# Fitting a nanobody to an enterobacterial immunity protein

A protein surface that mixes charged and nonpolar groups poses a chemical problem: a binder must cover the nonpolar side chains while leaving the charged ones with either water or a suitable partner. The target here, an immunity protein from Enterobacterales, presented such a surface. Its helices carried F26, V34, F38, I41 and Y47 alongside D30, R35 and E42, and a strand contributed E61.

Target sequence: MINFKEMIERESVENILLYLAPLRSFPDIDNMFVRYKFEIIEKGLLYPAYANLLKGGMFIEDEKGHTRKGPNWKEPEFVTKKKYGIE

Starting nanobody: DVQLVESGGGSVQAGGSLRLSCAASGKTSNINLMGWFRQAPGKEREGVAAGIRYSDITYYADSVKGRFTVSLDNAENTVYLQMNSLKPEDTALYYCAAQEITRIPRRGYRARFYWGQGTQVTVSS

Predicted structure:
């Protein structure tokens, strides 16, 4: 079981997005921050971080607008190290 | 555009209760979250409580857990804050807020907050 609470509390917004944005809709990710780290939503930090990653080539959007890994995407270290119950 | 109208503020003795309400009007179809923020003199604005529309997901600041309850009437685009066991430190200007999340084709998503004018809550000991 993935411990999203611990992940969201401990990892940077950018690293969380690198892991989750290819896997979940943006409203779902926003709702996870509402639940576990409202400060990020309150300060409006989520969407500027996404926009920067998209501009930087870490993400691309497919024909339907879903987020996919881009040419500059790199797996974040916490995923590589299988932290928080990631398999 | 979204307009927010708060009501229910006022003065109350410590231990008392108040109920705030806030109705959203205008282009409300993309509102994801409605909630309450507060700002006391000399302090930064802080989130108090919020709920996701059509969902059980809520947020409460640690200072209000167990005393405040946020609820949404999704059909009426209205959010409420039931404030029980009020303390002098709850004294603040309370703002209704709504978060819009809009999909912008080929550009991703945009999030924007709309704010009410605020309603004063004063708790005297």
């Amino acid at each position: 079981m993935i411990n999203f609470k611990e992940m969201i509390e401990r990892e940077s917004v950018e690293n969380i997005l690198l892991y989750l944005a290819p896997l979940r809709s943006f409203p779902d990710i926003d709702n996870m921050f509402v639940r576990y780290k409202f400060e990020i939503i309150e300060k409006g930090l989520l969407y500027p971080a996404y926009a920067n990653l998209l501009k930087g080539g870490m993400f691309i959007e497919d024909e339907k607008g879903h987020t996919r890994k881009g040419p500059n995407w790199k797996e974040p270290e916490f995923v590589t190290k299988k932290k928080y119950g990631i398999e | 555009d979204v307009q927010l109208v708060e009501s229910g503020g006022g003065s109350v003795q410590a231990g008392g209760s108040l109920r705030l309400s806030c109705a959203a009007s205008g282009k409300t179809s993309n509102i994801n979250l409605m909630g309450w923020f507060r700002q006391a003199p000399g302090k930064e604005r802080e989130g108090v409580a919020a709920g996701i529309r059509y969902s059980d997901i809520t947020y409460y600041a640690d200072s209000v857990k167990g005393r405040f309850t946020v609820s949404l009437d999704n059909a009426e685009n209205t959010v409420y804050l039931q404030m029980n066991s009020l303390k002098p430190e709850d004294t603040a200007l309370y703002y209704c807020a709504a978060q819009e999340i809009t999909r912008i084709p080929r550009r991703g998503y945009r999030a924007r907050f709309y704010w009410g004018q605020g309603t004063q809550v004063t708790v005297s000991s």

Residues are numbered sequentially along each chain, without an antibody numbering scheme. All structures were computed, and every statement about binding is a prediction drawn from a modelled interface rather than a measurement. At each step, a script made substitutions in the template, meaning the best design so far, and the variant was compared with it.

## 1. F113R

In the nanobody's third binding loop, CDR3, F113 lay against target I41. Replacing it with arginine left the modelled interaction about as strong as before, and the template was kept. R113 hydrogen-bonded to the backbone of I41, while binder N32 lost its hydrogen bond to target N31. The gains and losses may have roughly cancelled.

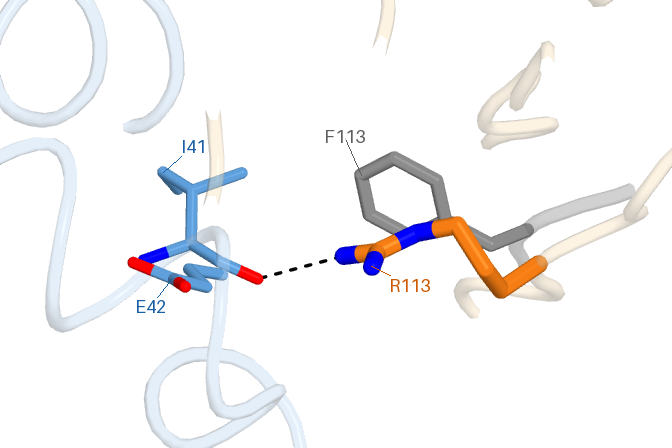
F113R near target I41 and E42, with the old side chain gray, the new one orange and target residues blue. Here and below, any dashes link polar atoms that lie close in one sampled model; some don't hold up in repeat predictions, and the text doesn't count them.

## 2. Q99R

Q99, also in CDR3, formed a hydrogen bond with target D30. With arginine here, the nanobody was expected to be a stronger binder, and it became the template. R99 made a salt bridge with D30. Pairing a positive charge with the carboxylate apparently outweighed the loss of binder N32's hydrogen bonds to target D30 and N31.

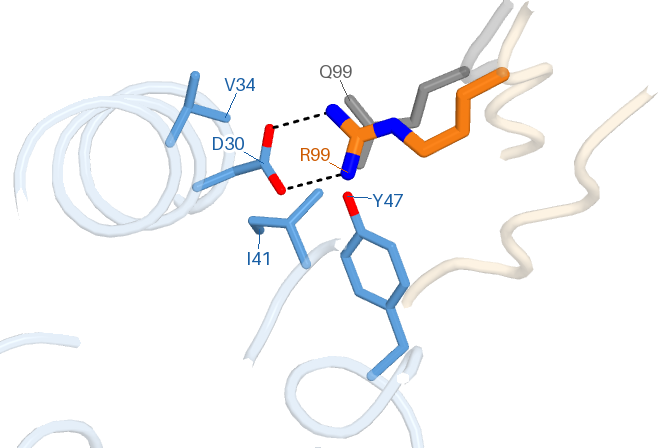
Q99R with target D30, V34, I41 and Y47.

## 3. I52F, Y109D and F113Y

I52 in CDR2 rested on target V34. In CDR3, Y109 lay against target F26 and Y47, and F113 now only grazed target I41. The three substitutions together made the modelled interaction far weaker and were discarded.

The variant could not be placed reliably on the target, so its contacts were unknown. Putting a charged aspartate against aromatic rings could have been costly, as could crowding position 52, but neither effect was isolated.

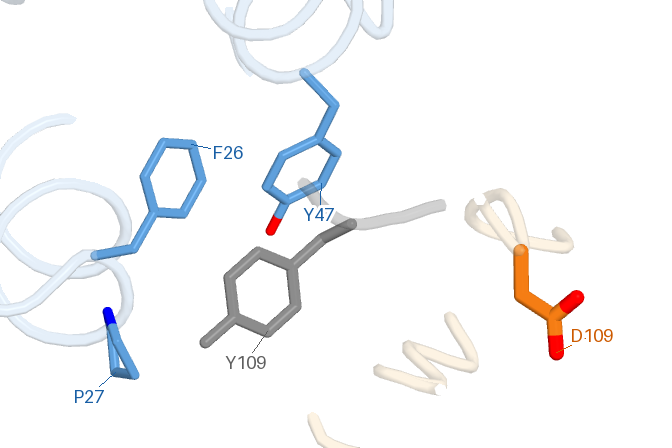
Y109D with target F26, P27 and Y47, the variant laid onto the earlier design's pose.

## 4. T58P, R107T and A111V

T58 in CDR2 brushed target R35. In CDR3, R107 lightly touched target A51 and L54, and A111 sat against target Y47. This variant was expected to be a much weaker binder, so the template stayed.

P58 had no consistent contact, T107 grazed target Y47 and L54, and V111 still met Y47. Binder I57 lost contact with target N31 and V34. Proline restricts the backbone and may have distorted CDR2, although the other substitutions could also have been responsible.

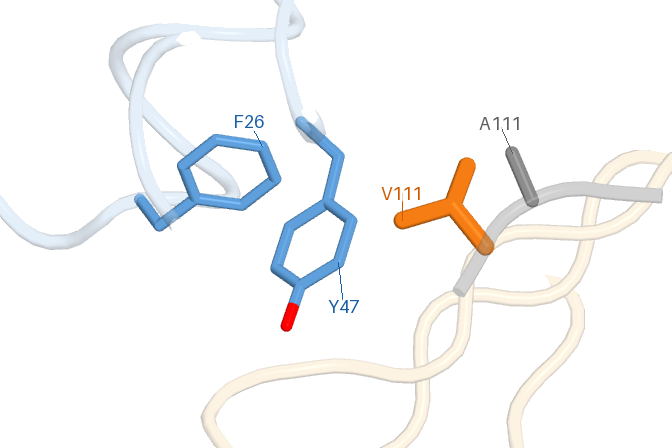
A111V with target F26 and Y47.

## 5. I57V

I57 in CDR2 lay across target N31, V34 and R35. Shortening it to valine strengthened the modelled interaction, and I57V was carried forward. V57 touched the same residues, so the contacts did not explain the gain. The smaller branched side chain may simply have fitted more easily against the helix.

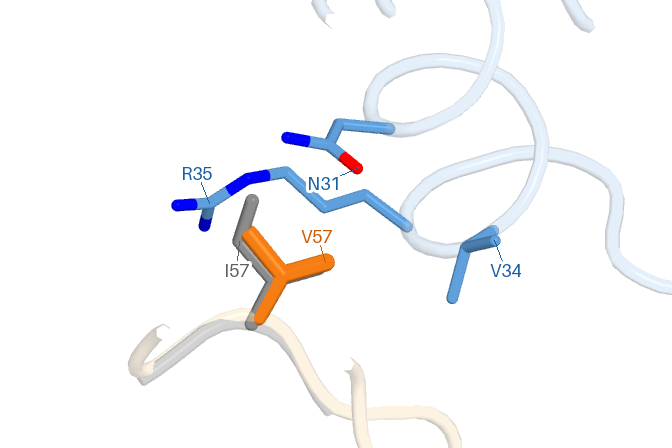
I57V with target N31, V34 and R35.

## 6. R99Y

R99 held the salt bridge to target D30. A tyrosine in its place was expected to give a far weaker binder and was not adopted.

Y99 lay against target I41, and the salt bridge was gone. Hydrogen bonds returned between binder N32 and target D30, and between the binder's G47 backbone and target E42, but did not make up the difference. Taken together, glutamine, arginine and tyrosine suggested that position 99 served best by engaging D30, preferably with a positive charge.

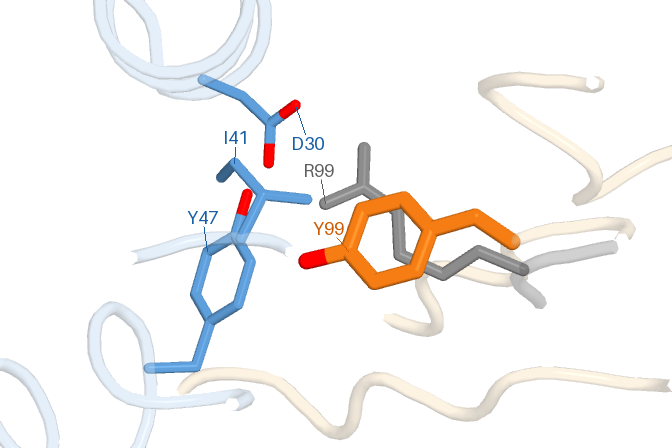
R99Y with target D30, I41 and Y47.

## 7. R103A

R103 in CDR3 formed a salt bridge with target E61 and a hydrogen bond to the backbone of target G65. The modelled interaction got weaker when it was cut back to alanine, so the arginine stayed. A103 made no lasting contact. A methyl group offers neither reach nor charge, which probably cost the loop an anchor on the target's strands.

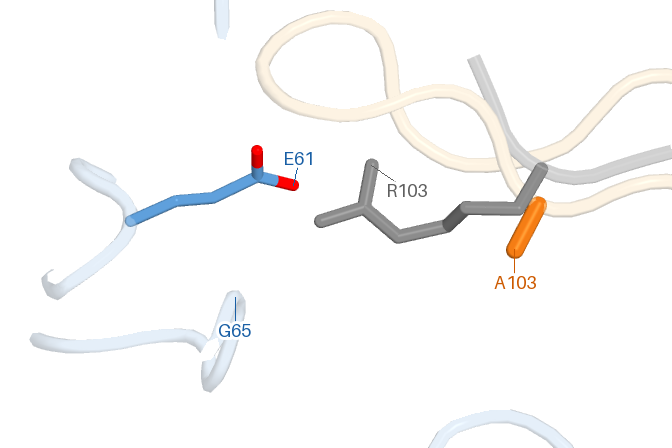
R103A with target E61 and G65.

## 8. Y109F

The ring of binder Y109 lay against target F26 and Y47. Removing its hydroxyl made little difference to predicted binding, and the template was unchanged. F109 kept these contacts and also reached target Y50. The aromatic ring therefore seemed to be the useful part of the residue.

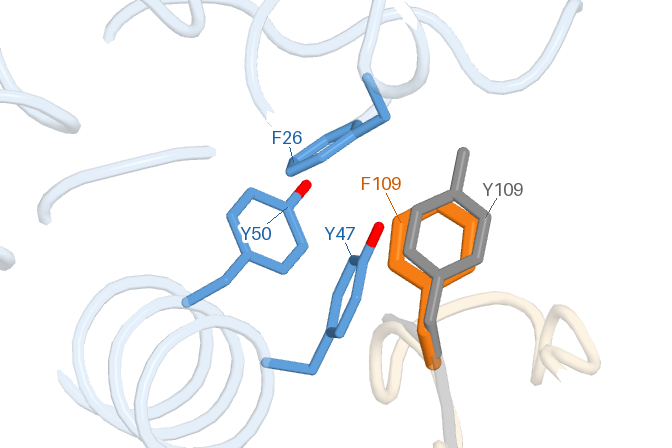
Y109F with target F26, Y47 and Y50.

## 9. T102V, R106G and R107A

In CDR3, T102 had no regular partner, R106 bonded through its backbone to target E61, and R107 skimmed target A51 and L54. The variant was expected to bind about as well as the template and was set aside.

V102 remained unengaged, G106 kept the backbone hydrogen bond, and A107 touched the same residues lightly. Binder R103 gained a close contact with target G65. Losing both arginines had little net effect, probably because neither side chain had formed a salt bridge.

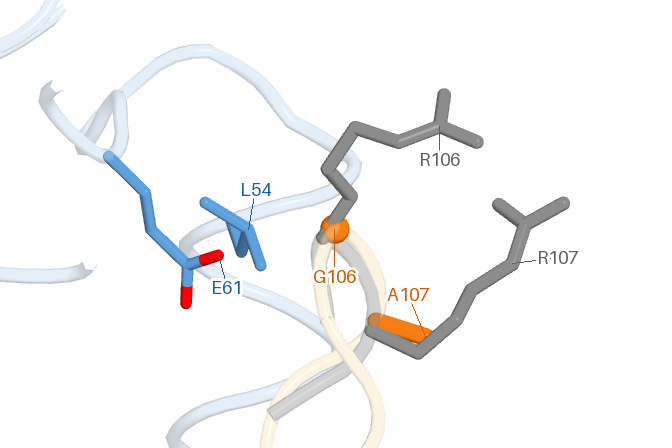
R106G and R107A with target L54 and E61.

## 10. F113W

Binder F113 made only slight contact with target I41. Enlarging it to tryptophan left the modelled interaction essentially unchanged, and the template was retained. W113 lay more fully against I41, but the extra contact seemed to be worth little.

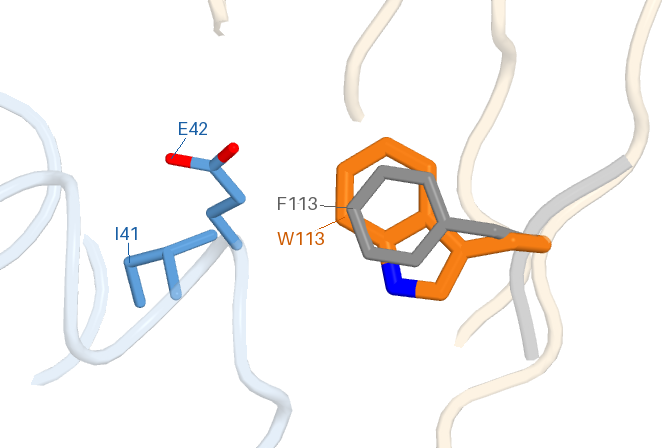
F113W with target I41 and E42.

## 11. R106G

Binder R106, whose backbone hydrogen-bonded to target E61, was next changed to glycine on its own. Predicted binding held level, and the template stood. G106 made the same bond. A main-chain hydrogen bond can survive removal of the side chain, which likely explained the tolerance.

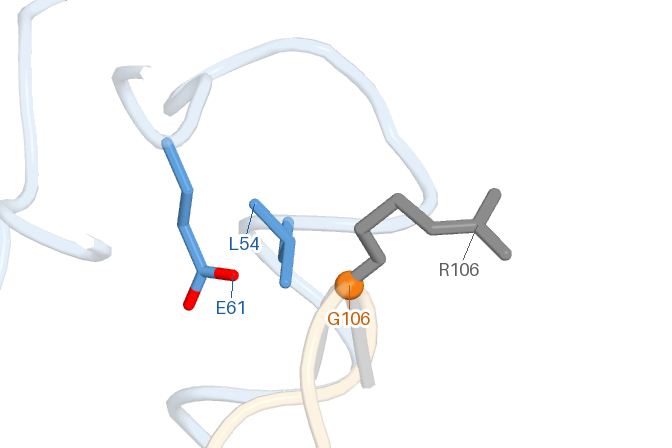
R106G with target L54 and E61.

## 12. I101K, R103Y and R107V

Within CDR3, I101 rested on target Y47, R103 engaged target E61 and G65, and R107 grazed target A51 and L54. With all three replaced, the modelled interaction became much weaker, and the variant was dropped.

K101 kept the Y47 contact and added a salt bridge to target D30, while V107 brushed A51. Y103 offered E61 only a hydrogen bond, and binder R106 lost its backbone bond to that glutamate. Removing R103 was a plausible contributor, given step 7, but the combination did not separate the causes.

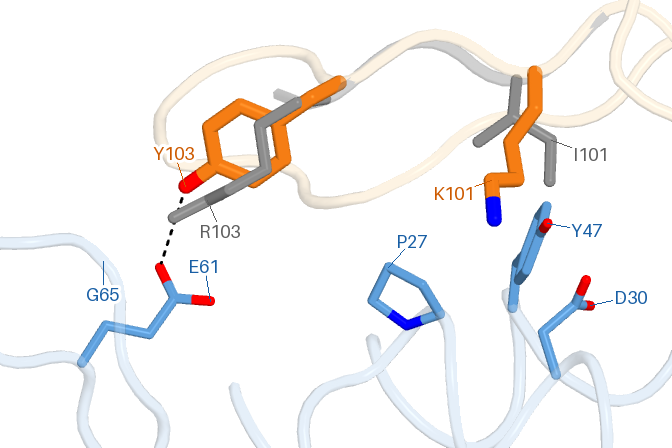
R103Y and I101K with target P27, D30, Y47, E61 and G65.

## 13. I52V, G108S and F113W

I52 in CDR2 touched target V34. In CDR3, G108 lay loosely beside target Y50, L54 and E61, and F113 grazed target I41. The resulting nanobody was expected to be a stronger binder and became the template, with all three substitutions.

V52 met target N31 as well as V34. S108 hydrogen-bonded to the backbone of target Y47 and sat against target A51. W113 lay on I41, while binder A111 lost contact with Y47. Serine's small hydroxyl group and valine's compact shape both offered plausible explanations, since F113W alone had made little difference in step 10.

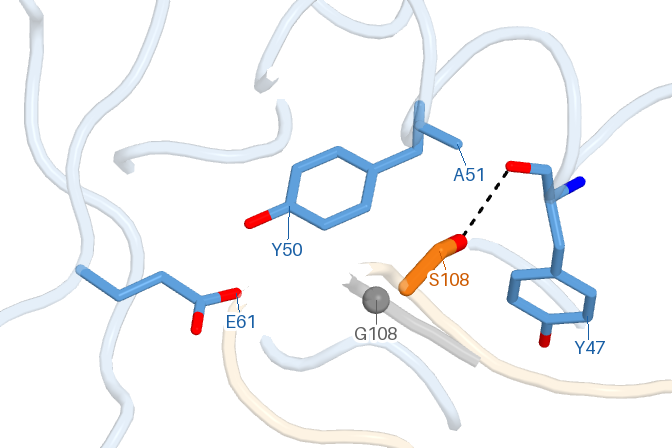
G108S with target Y47, Y50, A51 and E61.

## 14. W113F

W113, which rested on target I41, was returned to phenylalanine. The modelled interaction hardly changed, so the template kept its tryptophan. F113 lay against target E42, and binder R99 picked up contact with I41. This suggested that the gain in step 13 came from I52V, G108S or both.

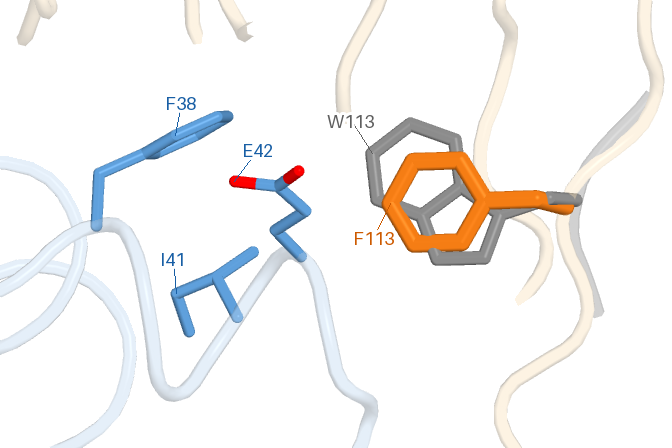
W113F with target F38, I41 and E42.

## 15. T58R, R107Y and Y109H

Binder T58 lightly touched target V34 and R35, R107 skimmed target A51 and L54, and Y109 lay against target F26 and Y47. A weaker binder was expected from these substitutions, and none was kept.

R58 remained marginal, and neither Y107 nor H109 held a steady contact. Binder R103 lost its bonds to target E61 and G65, and S108 lost its bond to Y47. New contacts appeared, including a salt bridge between binder D56 and target R35, but did not compensate. CDR3 seemed to have shifted, though no single substitution could be blamed.

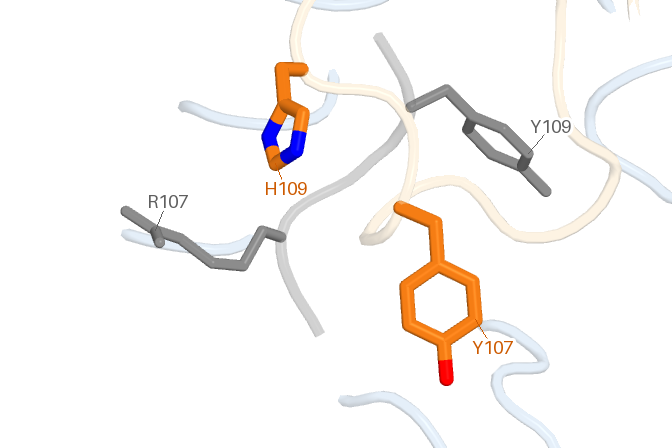
Y109H and R107Y, with the old binder laid onto the new pose and no target residue close enough to be drawn.

## 16. Y59N

Y59 in CDR2 lay against target F38. With asparagine there, the nanobody was expected to bind about equally well, and the template was left alone. N59 touched target V34 and F38 and hydrogen-bonded to the backbone of V34 and R35. These polar contacts may have offset the loss of the ring.

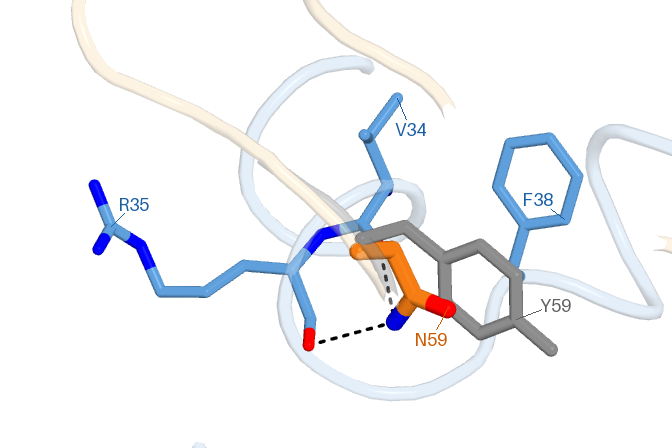
Y59N with target V34, R35 and F38.

## 17. R107W

Binder R107 made only glancing contact with target A51 and L54. Tryptophan at this position weakened the modelled interaction and was rejected.

W107 lay against target E61, and binder A111 regained contact with target Y47. However, hydrogen bonds were lost from binder R103 to target G65, from R106 to E61, and from S108 to Y47. The bulky, rigid ring probably displaced its neighbours in a way that flexible arginine or small alanine had not.

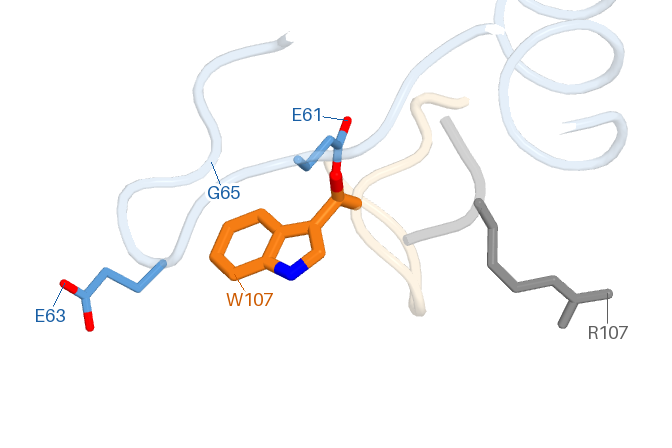
R107W with target E61, E63 and G65, the old binder laid onto the new pose.

## The resulting design

The best design was the template from step 13, carrying I52V, I57V, Q99R, G108S and F113W. It was expected to be a far stronger binder than the starting nanobody, and its interface was modelled with confidence.

Final nanobody: DVQLVESGGGSVQAGGSLRLSCAASGKTSNINLMGWFRQAPGKEREGVAAGVRYSDVTYYADSVKGRFTVSLDNAENTVYLQMNSLKPEDTALYYCAAREITRIPRRSYRARWYWGQGTQVTVSS

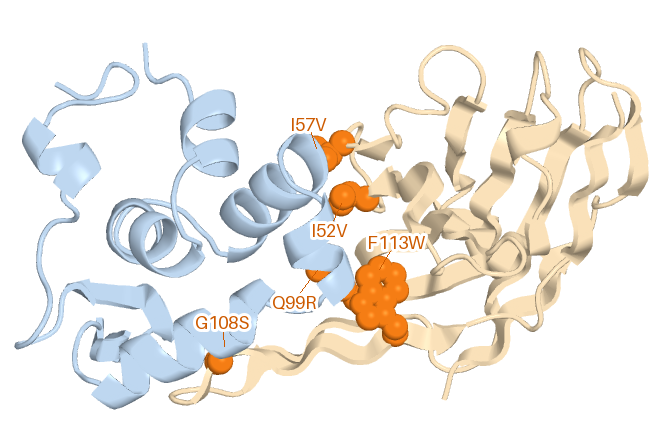
The final complex, with the target pale blue, the binder pale orange and side chains that differ from the start shown as orange spheres.

## What this target asks of a binder

The predictions favored arginines at binder positions 99 and 103, paired with target D30 and E61. Between these anchors, they favored an aromatic ring at 109, either tyrosine or phenylalanine, against target F26 and Y47. Valine suited position 57, over target N31, V34 and R35. Valine at 52 and serine at 108 were favored as a pair, although their separate contributions remained unknown. Binder L33, F37, A50 and I101 supplied further nonpolar contact but were never varied alone.

The models were more permissive at binder positions 59, 106 and 113, where quite different side chains performed similarly. They argued against giving up either anchoring arginine or putting tryptophan at 107. Proline at 58, phenylalanine at 52, and aspartate or histidine at 109 also deserved caution, though each appeared only within a combination predicted to bind more weakly. Overall, the predictions favored new contacts only when the salt bridges to D30 and E61 and the fit of the surrounding loop were preserved.